# Edits at the interface between a minibinder and ferrous iron transporter B

## The target and its binding site

The target was ferrous iron transporter B from Burkholderiaceae, a protein named for the uptake of ferrous iron by bacteria; the chain modelled may be only one domain of it. The binder was a minibinder of 63 residues. No binding was measured for this work: every structure and every outcome described here is a computed prediction.

Target sequence: MKHIRTKILATSLLLATMSPAAFAVDGTITFTGRVTGQTCTISGNGRPAGDFTIVLPTVTASTLNTAGNIAGRTPFNIRLTNCNPNTGNVAVHFEPGAAVDLGTGRLKNTVVNSPASGSTPAITGASNVQIGLLNSDMTNINVGAAFASQNSQRVAITSGAATLQYYAQYVATGAATLGTLQTSATYSIVYP

Starting binder sequence: MSEEPFDFKFLFDKDDKDYEDHVREYMASYGETAIPIIESMDIVKEDDDSILVEVKYRVRYLD

Folding the sequences together gives this model.
Amino acid sequence: MKHIRTKILATSLLLATMSPAAFAVDGTITFTGRVTGQTCTISGNGRPAGDFTIVLPTVTASTLNTAGNIAGRTPFNIRLTNCNPNTGNVAVHFEPGAAVDLGTGRLKNTVVNSPASGSTPAITGASNVQIGLLNSDMTNINVGAAFASQNSQRVAITSGAATLQYYAQYVATGAATLGTLQTSATYSIVYP
Amino acid sequence: MSEEPFDFKFLFDKDDKDYEDHVREYMASYGETAIPIIESMDIVKEDDDSILVEVKYRVRYLD
Repeated sequence: MKHIRTKILATSLLLATMSPAAFAVDGTITFTGRVTGQTCTISGNGRPAGDFTIVLPTVTASTLNTAGNIAGRTPFNIRLTNCNPNTGNVAVHFEPGAAVDLGTGRLKNTVVNSPASGSTPAITGASNVQIGLLNSDMTNINVGAAFASQNSQRVAITSGAATLQYYAQYVATGAATLGTLQTSATYSIVYP
Repeated sequence: MSEEPFDFKFLFDKDDKDYEDHVREYMASYGETAIPIIESMDIVKEDDDSILVEVKYRVRYLD
């Protein structure tokens, strides 16, 4: 008669509510990286730094009403200059992170729904939609996979410079719902 | 002093009346030292739900 524990509940999940950090941003790309003996200056989408934001076009939910539908494909690039050594190959590793769905290799919408409060309007995130990343040849990048398994393109450094061209797009995982989308990815430059 | 050409394809909803403005806003998001110059913007494919817009441009980098 040693283990009469009436375990009434395990509702510790109830206290895992998300932080109410609901402020509007168009997107954040967080940089984490290591420089070991090769260096390049990084410019994301023409910005003088590697942090940049991509604004996708507004799309209608009817365009994304069936799983697998795509919409709003938008280019972006990562430009490398002043590379030392000034030749070789580079690629981007799109890293795992909280926004990454490892099962699909795409980015989840991280908008947290919040009700209207005072003069602050409600925030509603779109559901059943993710952001997929593509190489310049339109092949899928498996975001969050190890670099060797990610299918991220390699580009040659020529005279200390390289431009890596990508696309981002909406991908329906079901009938998309109305709302906003915000997500982010971290990336590292890889010298294979 | 240097320039780099680009040839990108955007995908918009077929009924998007503002797609040209979106492309211009995309170009305006370039930083102070990278000046994009649009050379052409053409619808190159239409599907039931979407248009594929090819944008050819060059970026002049100021240093």

The site on the target combined several loops with the edges of strands. One loop region ran through Asn45, Gly46 and Arg47, and another from Val55 to Thr60, with Thr63 on a short helix beyond it. Strand residues Ile70, Ala71, Thr74 and Pro75 lined the middle, together with Gly72 and Arg73, while Asn77, Arg79, Thr163, Gln165 and Tyr167 formed the far side. The surface was therefore mixed, with nonpolar patches set among polar residues and a few positive charges.

The starting binder met this surface with its first two strands, one helix and the loop after that helix. Each trial below applied one or two edits to the parent, meaning the best design so far, and an edit was carried forward only when the trial replaced the parent.

## Strand 2 and the loop after the helix

Carrying L11Q, the binder of trial 1 was predicted to form an interaction with the target that about matched that of the parent. Leu11, on strand 2, had rested against the target's Ile70, Ala71 and Arg73, and its backbone had bonded with the backbones of Gly72 and Arg73. Gln11 kept the contact and backbone bond at Arg73 but lost the rest, and the binder's Asp13 lost its hydrogen bond to Thr63. The polar side chain may have been tolerated because it still had Arg73 as a neighbour. The parent was unchanged.

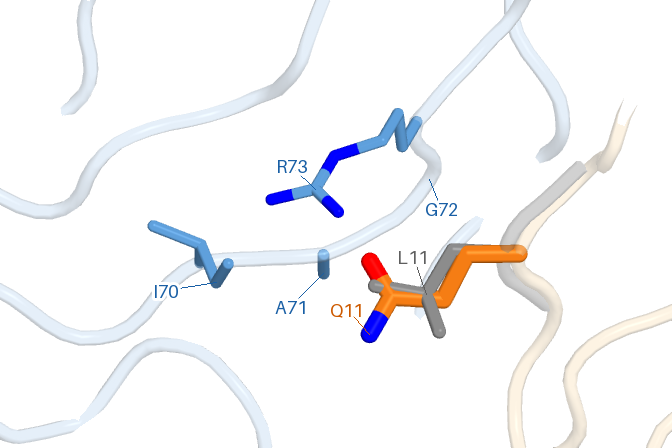
This close-up shows L11Q, with the old side chain in gray, the new one in orange, and the target's Ile70, Ala71, Gly72 and Arg73 in blue. Here and below, any dashes link polar atoms that lie close in one sampled model; some don't hold up in repeat predictions, and the text doesn't count them.

Trial 2 tried Y30V together with L52Q; binding to the target dropped, per model. Tyr30, in the loop after the helix, had lain against the target's Asn45 and Gly46, where Val30 made only marginal contact. Leu52, on strand 4, had no lasting contact, and Gln52 merely came near Arg73. Nearby, the binder's Glu32 gained a salt bridge with Arg47 and Thr33 gained contacts with Gly46 and Arg47, but Ser29 lost its backbone hydrogen bond to Arg47. The smaller, non-aromatic valine probably covered the loop less well, though the pair left each edit's share unknown. Neither was kept.

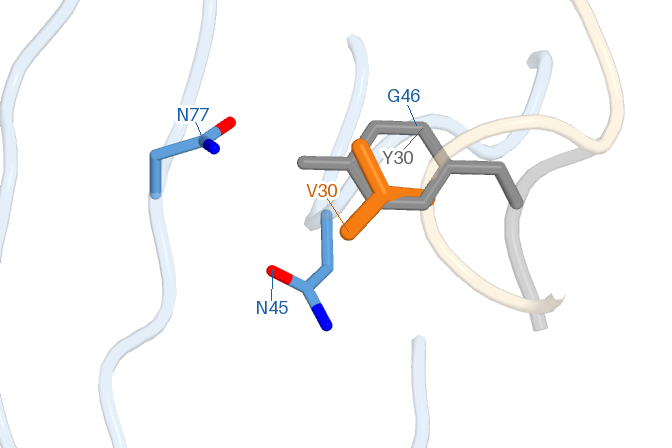
This close-up shows Y30V beside the target's Asn45, Gly46 and Asn77.

In this binder, L11I and D13E together reduced predicted binding in trial 3. Both residues sat on strand 2: Leu11 against Ile70, Ala71 and Arg73, and Asp13 beside Val59, with hydrogen bonds to Thr60 and Thr63. The model gave no dependable placement for Ile11 or Glu13, so their new contacts could not be read. Glutamate keeps the charge of aspartate but is longer, and that extra length may have suited the threonines poorly. The two effects could not be separated, and the parent stood.

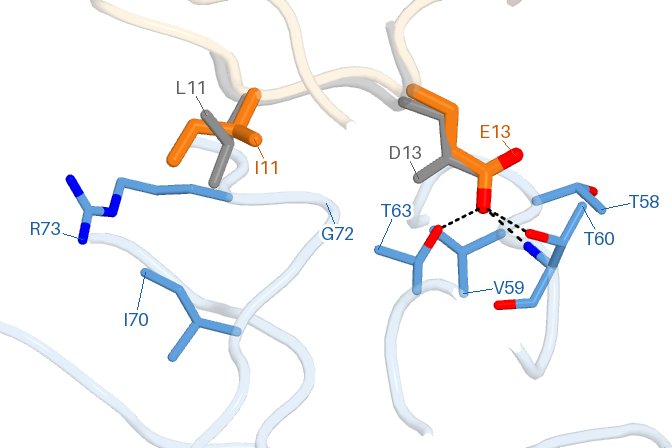
This close-up shows L11I and D13E beside the target's Thr58, Val59, Thr60, Thr63, Ile70, Gly72 and Arg73.

The model said that L11A, the single edit of trial 4, weakened the interface with the target. Leu11 in the parent still covered Ile70, Ala71 and Arg73, with backbone bonds to Gly72 and Arg73. Ala11 could not be placed reliably. Alanine is nonpolar like leucine but much smaller, so the loss was plausibly one of buried nonpolar surface. Leu11 was retained.

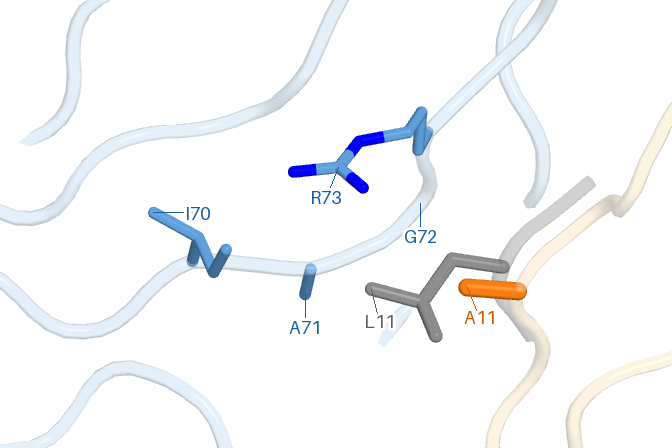
This close-up shows L11A beside the target's Ile70, Ala71, Gly72 and Arg73.

Our model estimated that Y30S, alone in trial 5, greatly diminished binding. The edit removed the ring that had lain over the target's Asn45 and Gly46, and Ser30 had no trustworthy position from which to read new contacts. Serine keeps a hydroxyl group but is small and has no ring, which suggests that the bulk of the tyrosine mattered here. The parent kept Tyr30.

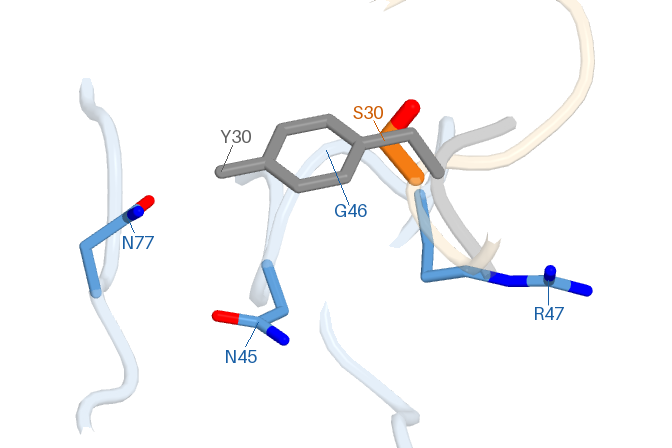
This close-up shows Y30S laid onto the earlier design's pose, beside the target's Asn45, Gly46, Arg47 and Asn77.

## The helix face, strand 4 and nearby loops

Carrying H22F and S50Q, the binder of trial 6 was predicted to form an interaction with the target that was stronger than that of the parent. His22, on the helix, had touched Val55, Leu56 and Pro57 and had hydrogen-bonded to the backbone of Val55. Phe22 gave up that bond but kept all three contacts. On strand 4, Ser50 had made no lasting contact, whereas Gln50 reached Thr63 and hydrogen-bonded to the backbone of Ile70. A nonpolar ring plausibly suited the nonpolar Val55 to Pro57 stretch, although the trial did not show which edit brought the gain. Both were carried forward in the new parent.

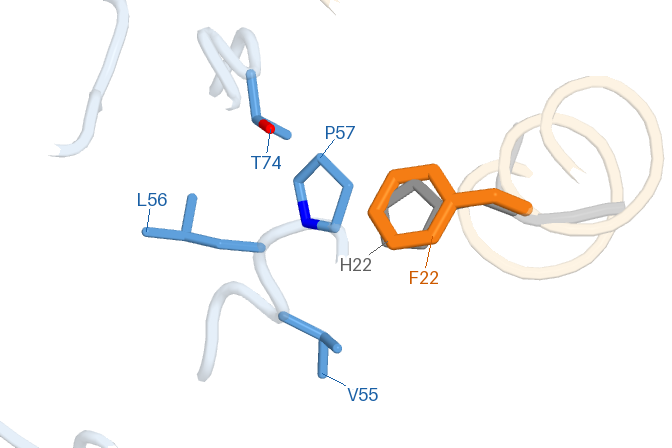
This close-up shows H22F beside the target's Val55, Leu56, Pro57 and Thr74.

Trial 7 tried T33R with E54Q; binding to the target rose, per model. Thr33, in the loop after the helix, had by then a hydrogen bond to the backbone of Gly46; Arg33 lost it and only grazed Pro48. Position 54, on strand 4, touched nothing on the target before or after. Elsewhere, the binder's Phe6 exchanged a contact with Gln165 for one with Asn77, and Phe8 gained Tyr167. These small shifts did not clearly explain the improvement, and neither edit could be credited alone. Both entered the parent.

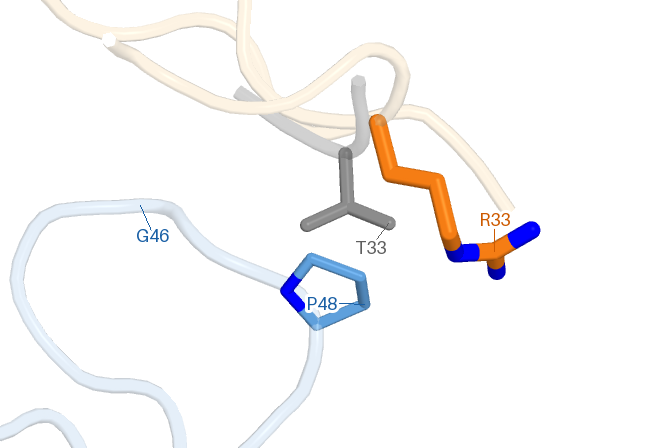
This close-up shows T33R beside the target's Gly46 and Pro48.

## Strand 2 and the loop before it

In this binder, L11Q reduced predicted binding when it was tried again, in trial 8, on the newer parent. As before, Gln11 kept Arg73 but gave up the contacts with Ile70 and Ala71 and the backbone bond with Gly72. Asp13 again lost its hydrogen bond to Thr63, though it gained contact with Thr60. This time Gln50, absent from the first test, also lost its contact with Thr63, which may be why the same edit now carried a cost. Leu11 remained in the parent.

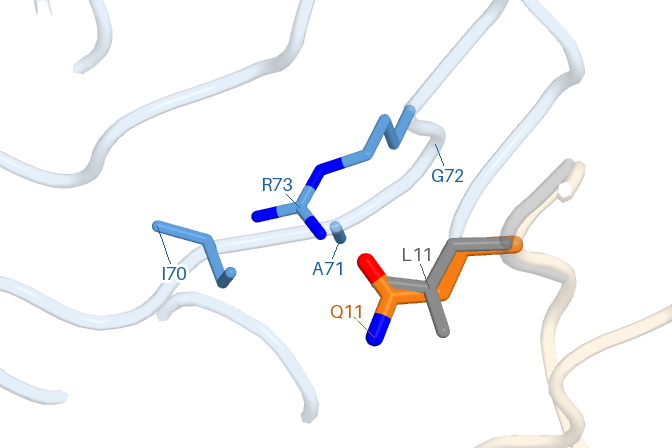
This close-up shows L11Q on the newer parent, beside the target's Ile70, Ala71, Gly72 and Arg73.

The model said that F8P, the only edit in trial 9, greatly strengthened the interface with the target. Phe8, in the loop between strands 1 and 2, had touched Pro75, Gln165 and Tyr167. Pro8 kept Pro75 and Tyr167 and lost only Gln165. A smaller nonpolar residue may have been enough for this spot, but the contacts did not account for so large a gain. Pro8 passed into the new parent.

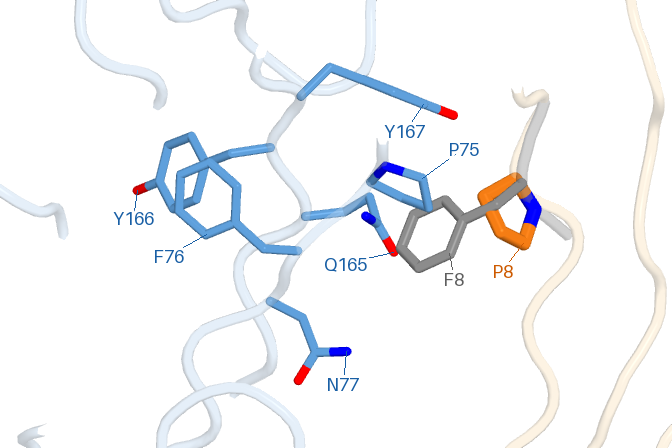
This close-up shows F8P beside the target's Pro75, Phe76, Asn77, Gln165, Tyr166 and Tyr167.

## Strands 1 and 2 and the loop glycine

Our model estimated that E4Q and L11E, combined in trial 10, greatly diminished binding. Glu4, on strand 1, had formed a salt bridge with Arg79 and had also touched and hydrogen-bonded to Thr163, while Leu11 held its usual place over Ile70, Ala71 and Arg73. Neither new side chain was placed dependably. Glutamine has no charge and so could not have kept the salt bridge, a likely part of the loss, but the share due to L11E remained open. Both edits were dropped.

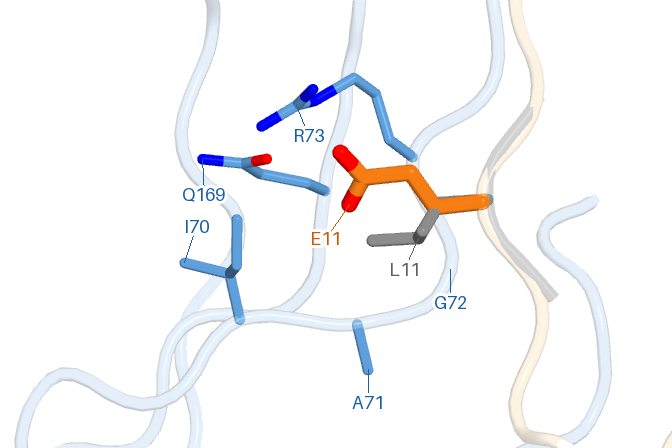
This close-up shows L11E laid onto the earlier design's pose, beside the target's Ile70, Ala71, Gly72, Arg73 and Gln169.

Carrying D13Q and Y30R, the binder of trial 11 was predicted to form an interaction with the target that was far weaker than that of the parent. Gln13 still touched Val59 and hydrogen-bonded to Thr60 and Thr63, but lost the bond to the backbone of Thr60. Tyr30 had by then added a hydrogen bond to Asn77; Arg30 kept only Asn45. On the far side, Glu4 lost its hydrogen bond to Thr163, Phe6 traded Asn77 for Gln165, and Pro8 lost Tyr167. Replacing the aromatic ring with a charged chain probably hurt, although the edits were not separated. The parent was unchanged.

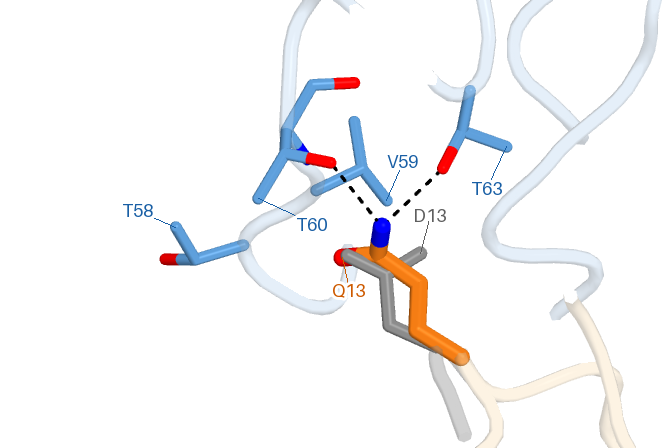
This close-up shows D13Q beside the target's Thr58, Val59, Thr60 and Thr63.

Trial 12 tried F6N with F10L; binding to the target dropped sharply, per model. Phe6, on strand 1, had rested against Asn77 and Thr163, and Phe10, on strand 2, against Thr74 and Pro75. No reliable position emerged for either replacement. Both edits removed an aromatic ring, and that shared loss may underlie the result, without showing which ring counted more. The two phenylalanines stayed.

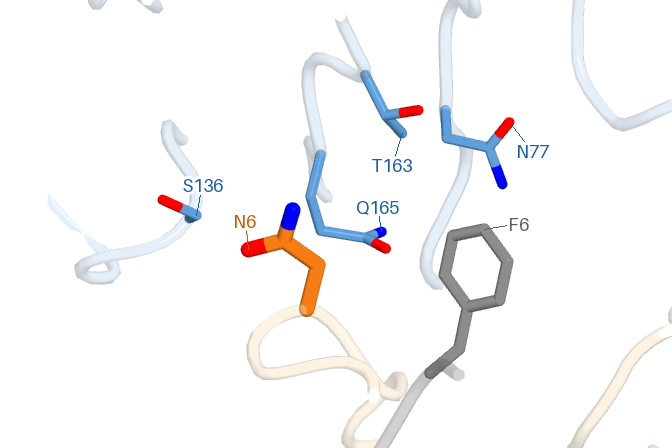
This close-up shows F6N laid onto the earlier design's pose, beside the target's Asn77, Ser136, Thr163 and Gln165.

In this binder, L11H and G31E together greatly reduced predicted binding in trial 13. Leu11 had supplied its nonpolar contacts and backbone bonds on strand 2; Gly31, in the loop after the helix, had formed a backbone bond with the backbone of Gly46. The new residues could not be placed with confidence. Glutamate is far bulkier than glycine and may have crowded the close approach to Gly46, but L11H could equally have contributed. Neither edit was kept.

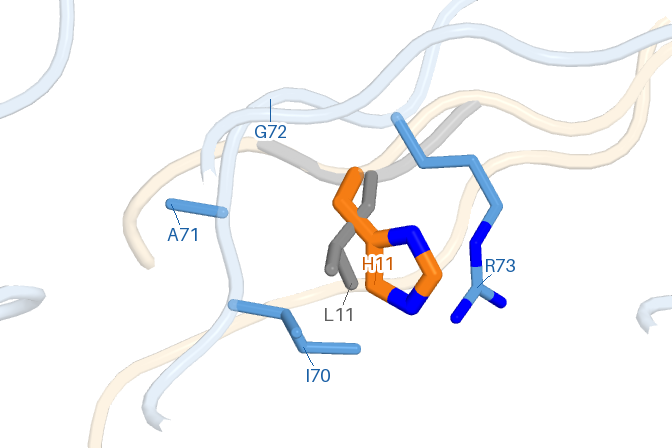
This close-up shows L11H laid onto the earlier design's pose, beside the target's Ile70, Ala71, Gly72 and Arg73.

## From the strand 1–2 loop to the helix

The model said that P8Y and D13T, paired in trial 14, greatly weakened the interface with the target. Tyr8 kept Pro75, exchanged Tyr167 for Gln165 and gained a hydrogen bond to Asn77, while the binder's Tyr30 lost its own bond to that residue. Thr13 came only loosely near Thr58, Val59, Thr60 and Thr63, where Asp13 had made firm hydrogen bonds. Threonine lacks aspartate's charge, which may have left it a poorer partner for these threonines; how much P8Y added was unclear. The parent kept Pro8 and Asp13.

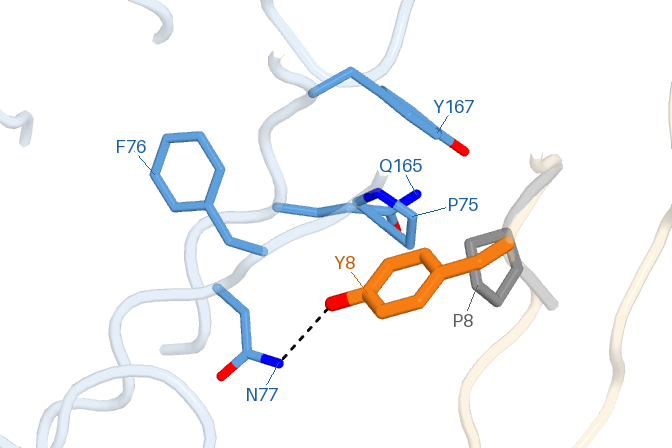
This close-up shows P8Y beside the target's Pro75, Phe76, Asn77, Gln165 and Tyr167.

Our model estimated that Y26R and G31D, together in trial 15, greatly diminished binding. Tyr26, on the helix, had lain against Thr74 and Pro75 and had hydrogen-bonded to Asn45 and to the backbone of Pro75, while Gly31 held its backbone bond with Gly46. Neither Arg26 nor Asp31 had a dependable position. Arginine has no aromatic ring to set against Pro75, a probable handicap, but the pairing hid each edit's part. Both were discarded.

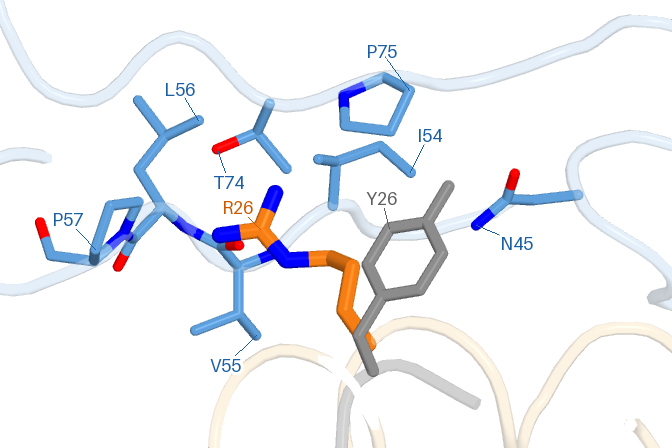
This close-up shows Y26R laid onto the earlier design's pose, beside the target's Asn45, Ile54, Val55, Leu56, Pro57, Thr74 and Pro75.

Carrying D16N and F22D, the binder of trial 16 was predicted to form an interaction with the target that was weaker than that of the parent. Asp16, in a loop, had only brushed Thr58, and Asn16 had no lasting contact. Phe22 had covered Val55, Leu56 and Pro57, of which Asp22 retained only a faint touch on Pro57. A charged side chain is poorly matched to such a nonpolar patch, which probably explains some of the drop. The parent stood, with neither edit.

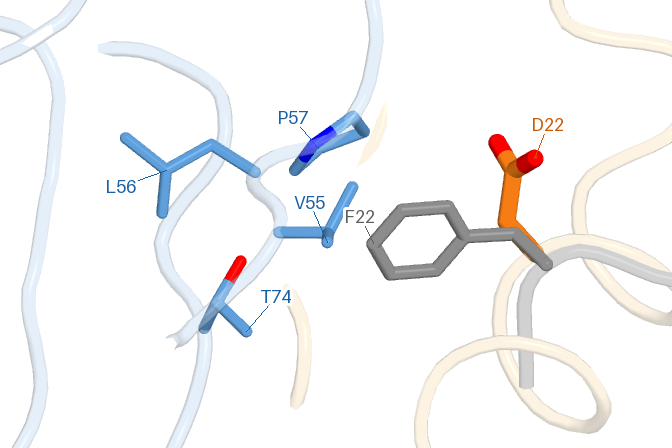
This close-up shows F22D beside the target's Val55, Leu56, Pro57 and Thr74.

## Strand 1 and the helix

Trial 17 tried E4D; binding to the target dropped sharply, per model. Glu4 had paired with Arg79 and had also touched and hydrogen-bonded to Thr163. Asp4 could not be placed reliably, so the fate of these contacts was uncertain. Aspartate carries the same charge on a shorter side chain, which suggests that charge without sufficient length was not enough. Glu4 was retained.

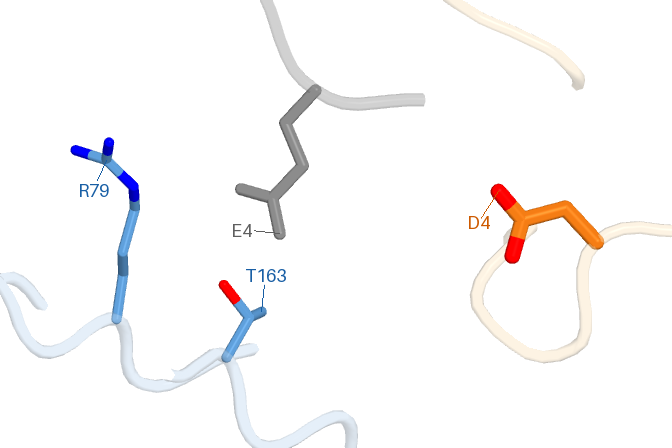
This close-up shows E4D laid onto the earlier design's pose, beside the target's Arg79 and Thr163.

In this binder, F22I, alone in trial 18, reduced predicted binding. Phe22 had covered Val55, Leu56 and Pro57, and Ile22 held no lasting contact with any of them. Phe10 also lost Thr74, Asp13 its hydrogen bond to Thr63, and Gln50 its contact with Thr63. Isoleucine is nonpolar but smaller and not aromatic, so the ring itself was probably useful. The parent kept Phe22.

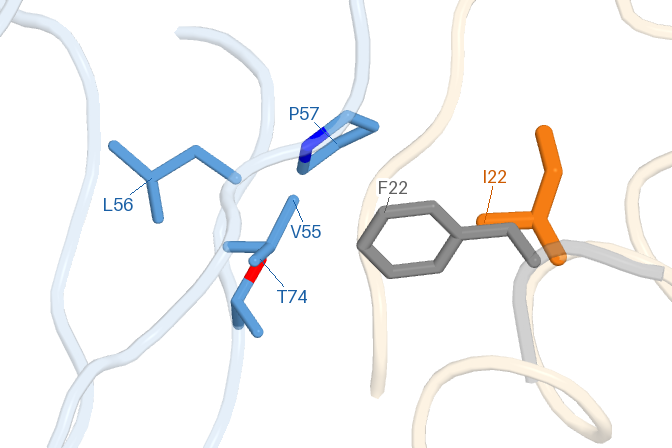
This close-up shows F22I beside the target's Val55, Leu56, Pro57 and Thr74.

## The final design

The best design overall was the one reached in trial 9. It carried H22F, S50Q, T33R, E54Q and F8P, and was predicted to bind far better than the starting binder.

Final binder sequence: MSEEPFDPKFLFDKDDKDYEDFVREYMASYGERAIPIIESMDIVKEDDDQILVQVKYRVRYLD

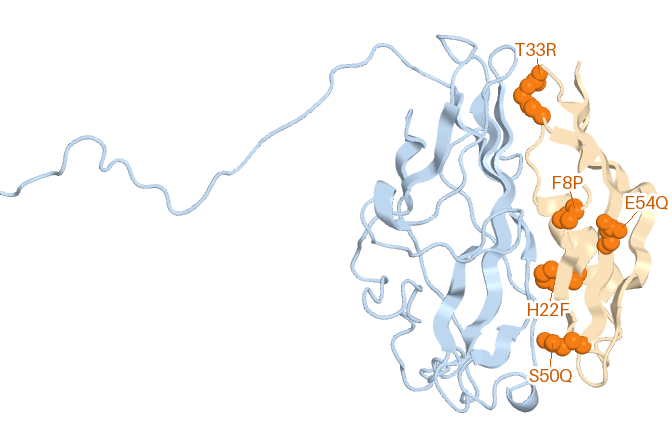
This view shows the whole final complex, with the target in pale blue, the binder in pale orange, and the side chains that differ from the start as orange spheres.

## What this target wants from a binder

The predictions favored glutamate at position 4, long enough and charged to pair with the target's Arg79. The shorter aspartate was costly on its own, and neutral glutamine did badly as part of a pair. At position 30 they favored tyrosine against Asn45 and Gly46: serine alone was very costly, and valine and arginine also fared poorly in pairs.

At position 22, facing Val55 to Pro57, phenylalanine was favored. Isoleucine alone was worse, and aspartate was worse in a pair; the gain over the original histidine arrived with S50Q and cannot be assigned to either edit. Position 8 favored the compact, nonpolar proline over phenylalanine by a wide margin, for reasons the contacts left largely open.

Position 11 favored leucine over Ile70 and Ala71. Alanine was worse, while glutamine was about equal in the starting binder and worse in a later parent, so the value of leucine depended partly on its surroundings. Isoleucine, glutamate and histidine were tried there only in losing pairs.

Evidence elsewhere was less direct. Aspartate at 13, phenylalanine at 6 and 10, tyrosine at 26 and glycine at 31 were each altered only in pairs that lost, so keeping them is the cautious reading. The benefit that came with T33R and E54Q remains unexplained. Overall, the predictions favor aromatic or compact nonpolar groups on the nonpolar patches and a long acidic side chain at Arg79. They advise against shrinking Tyr30 or Leu11, shortening Glu4, or placing charge opposite Val55 to Pro57.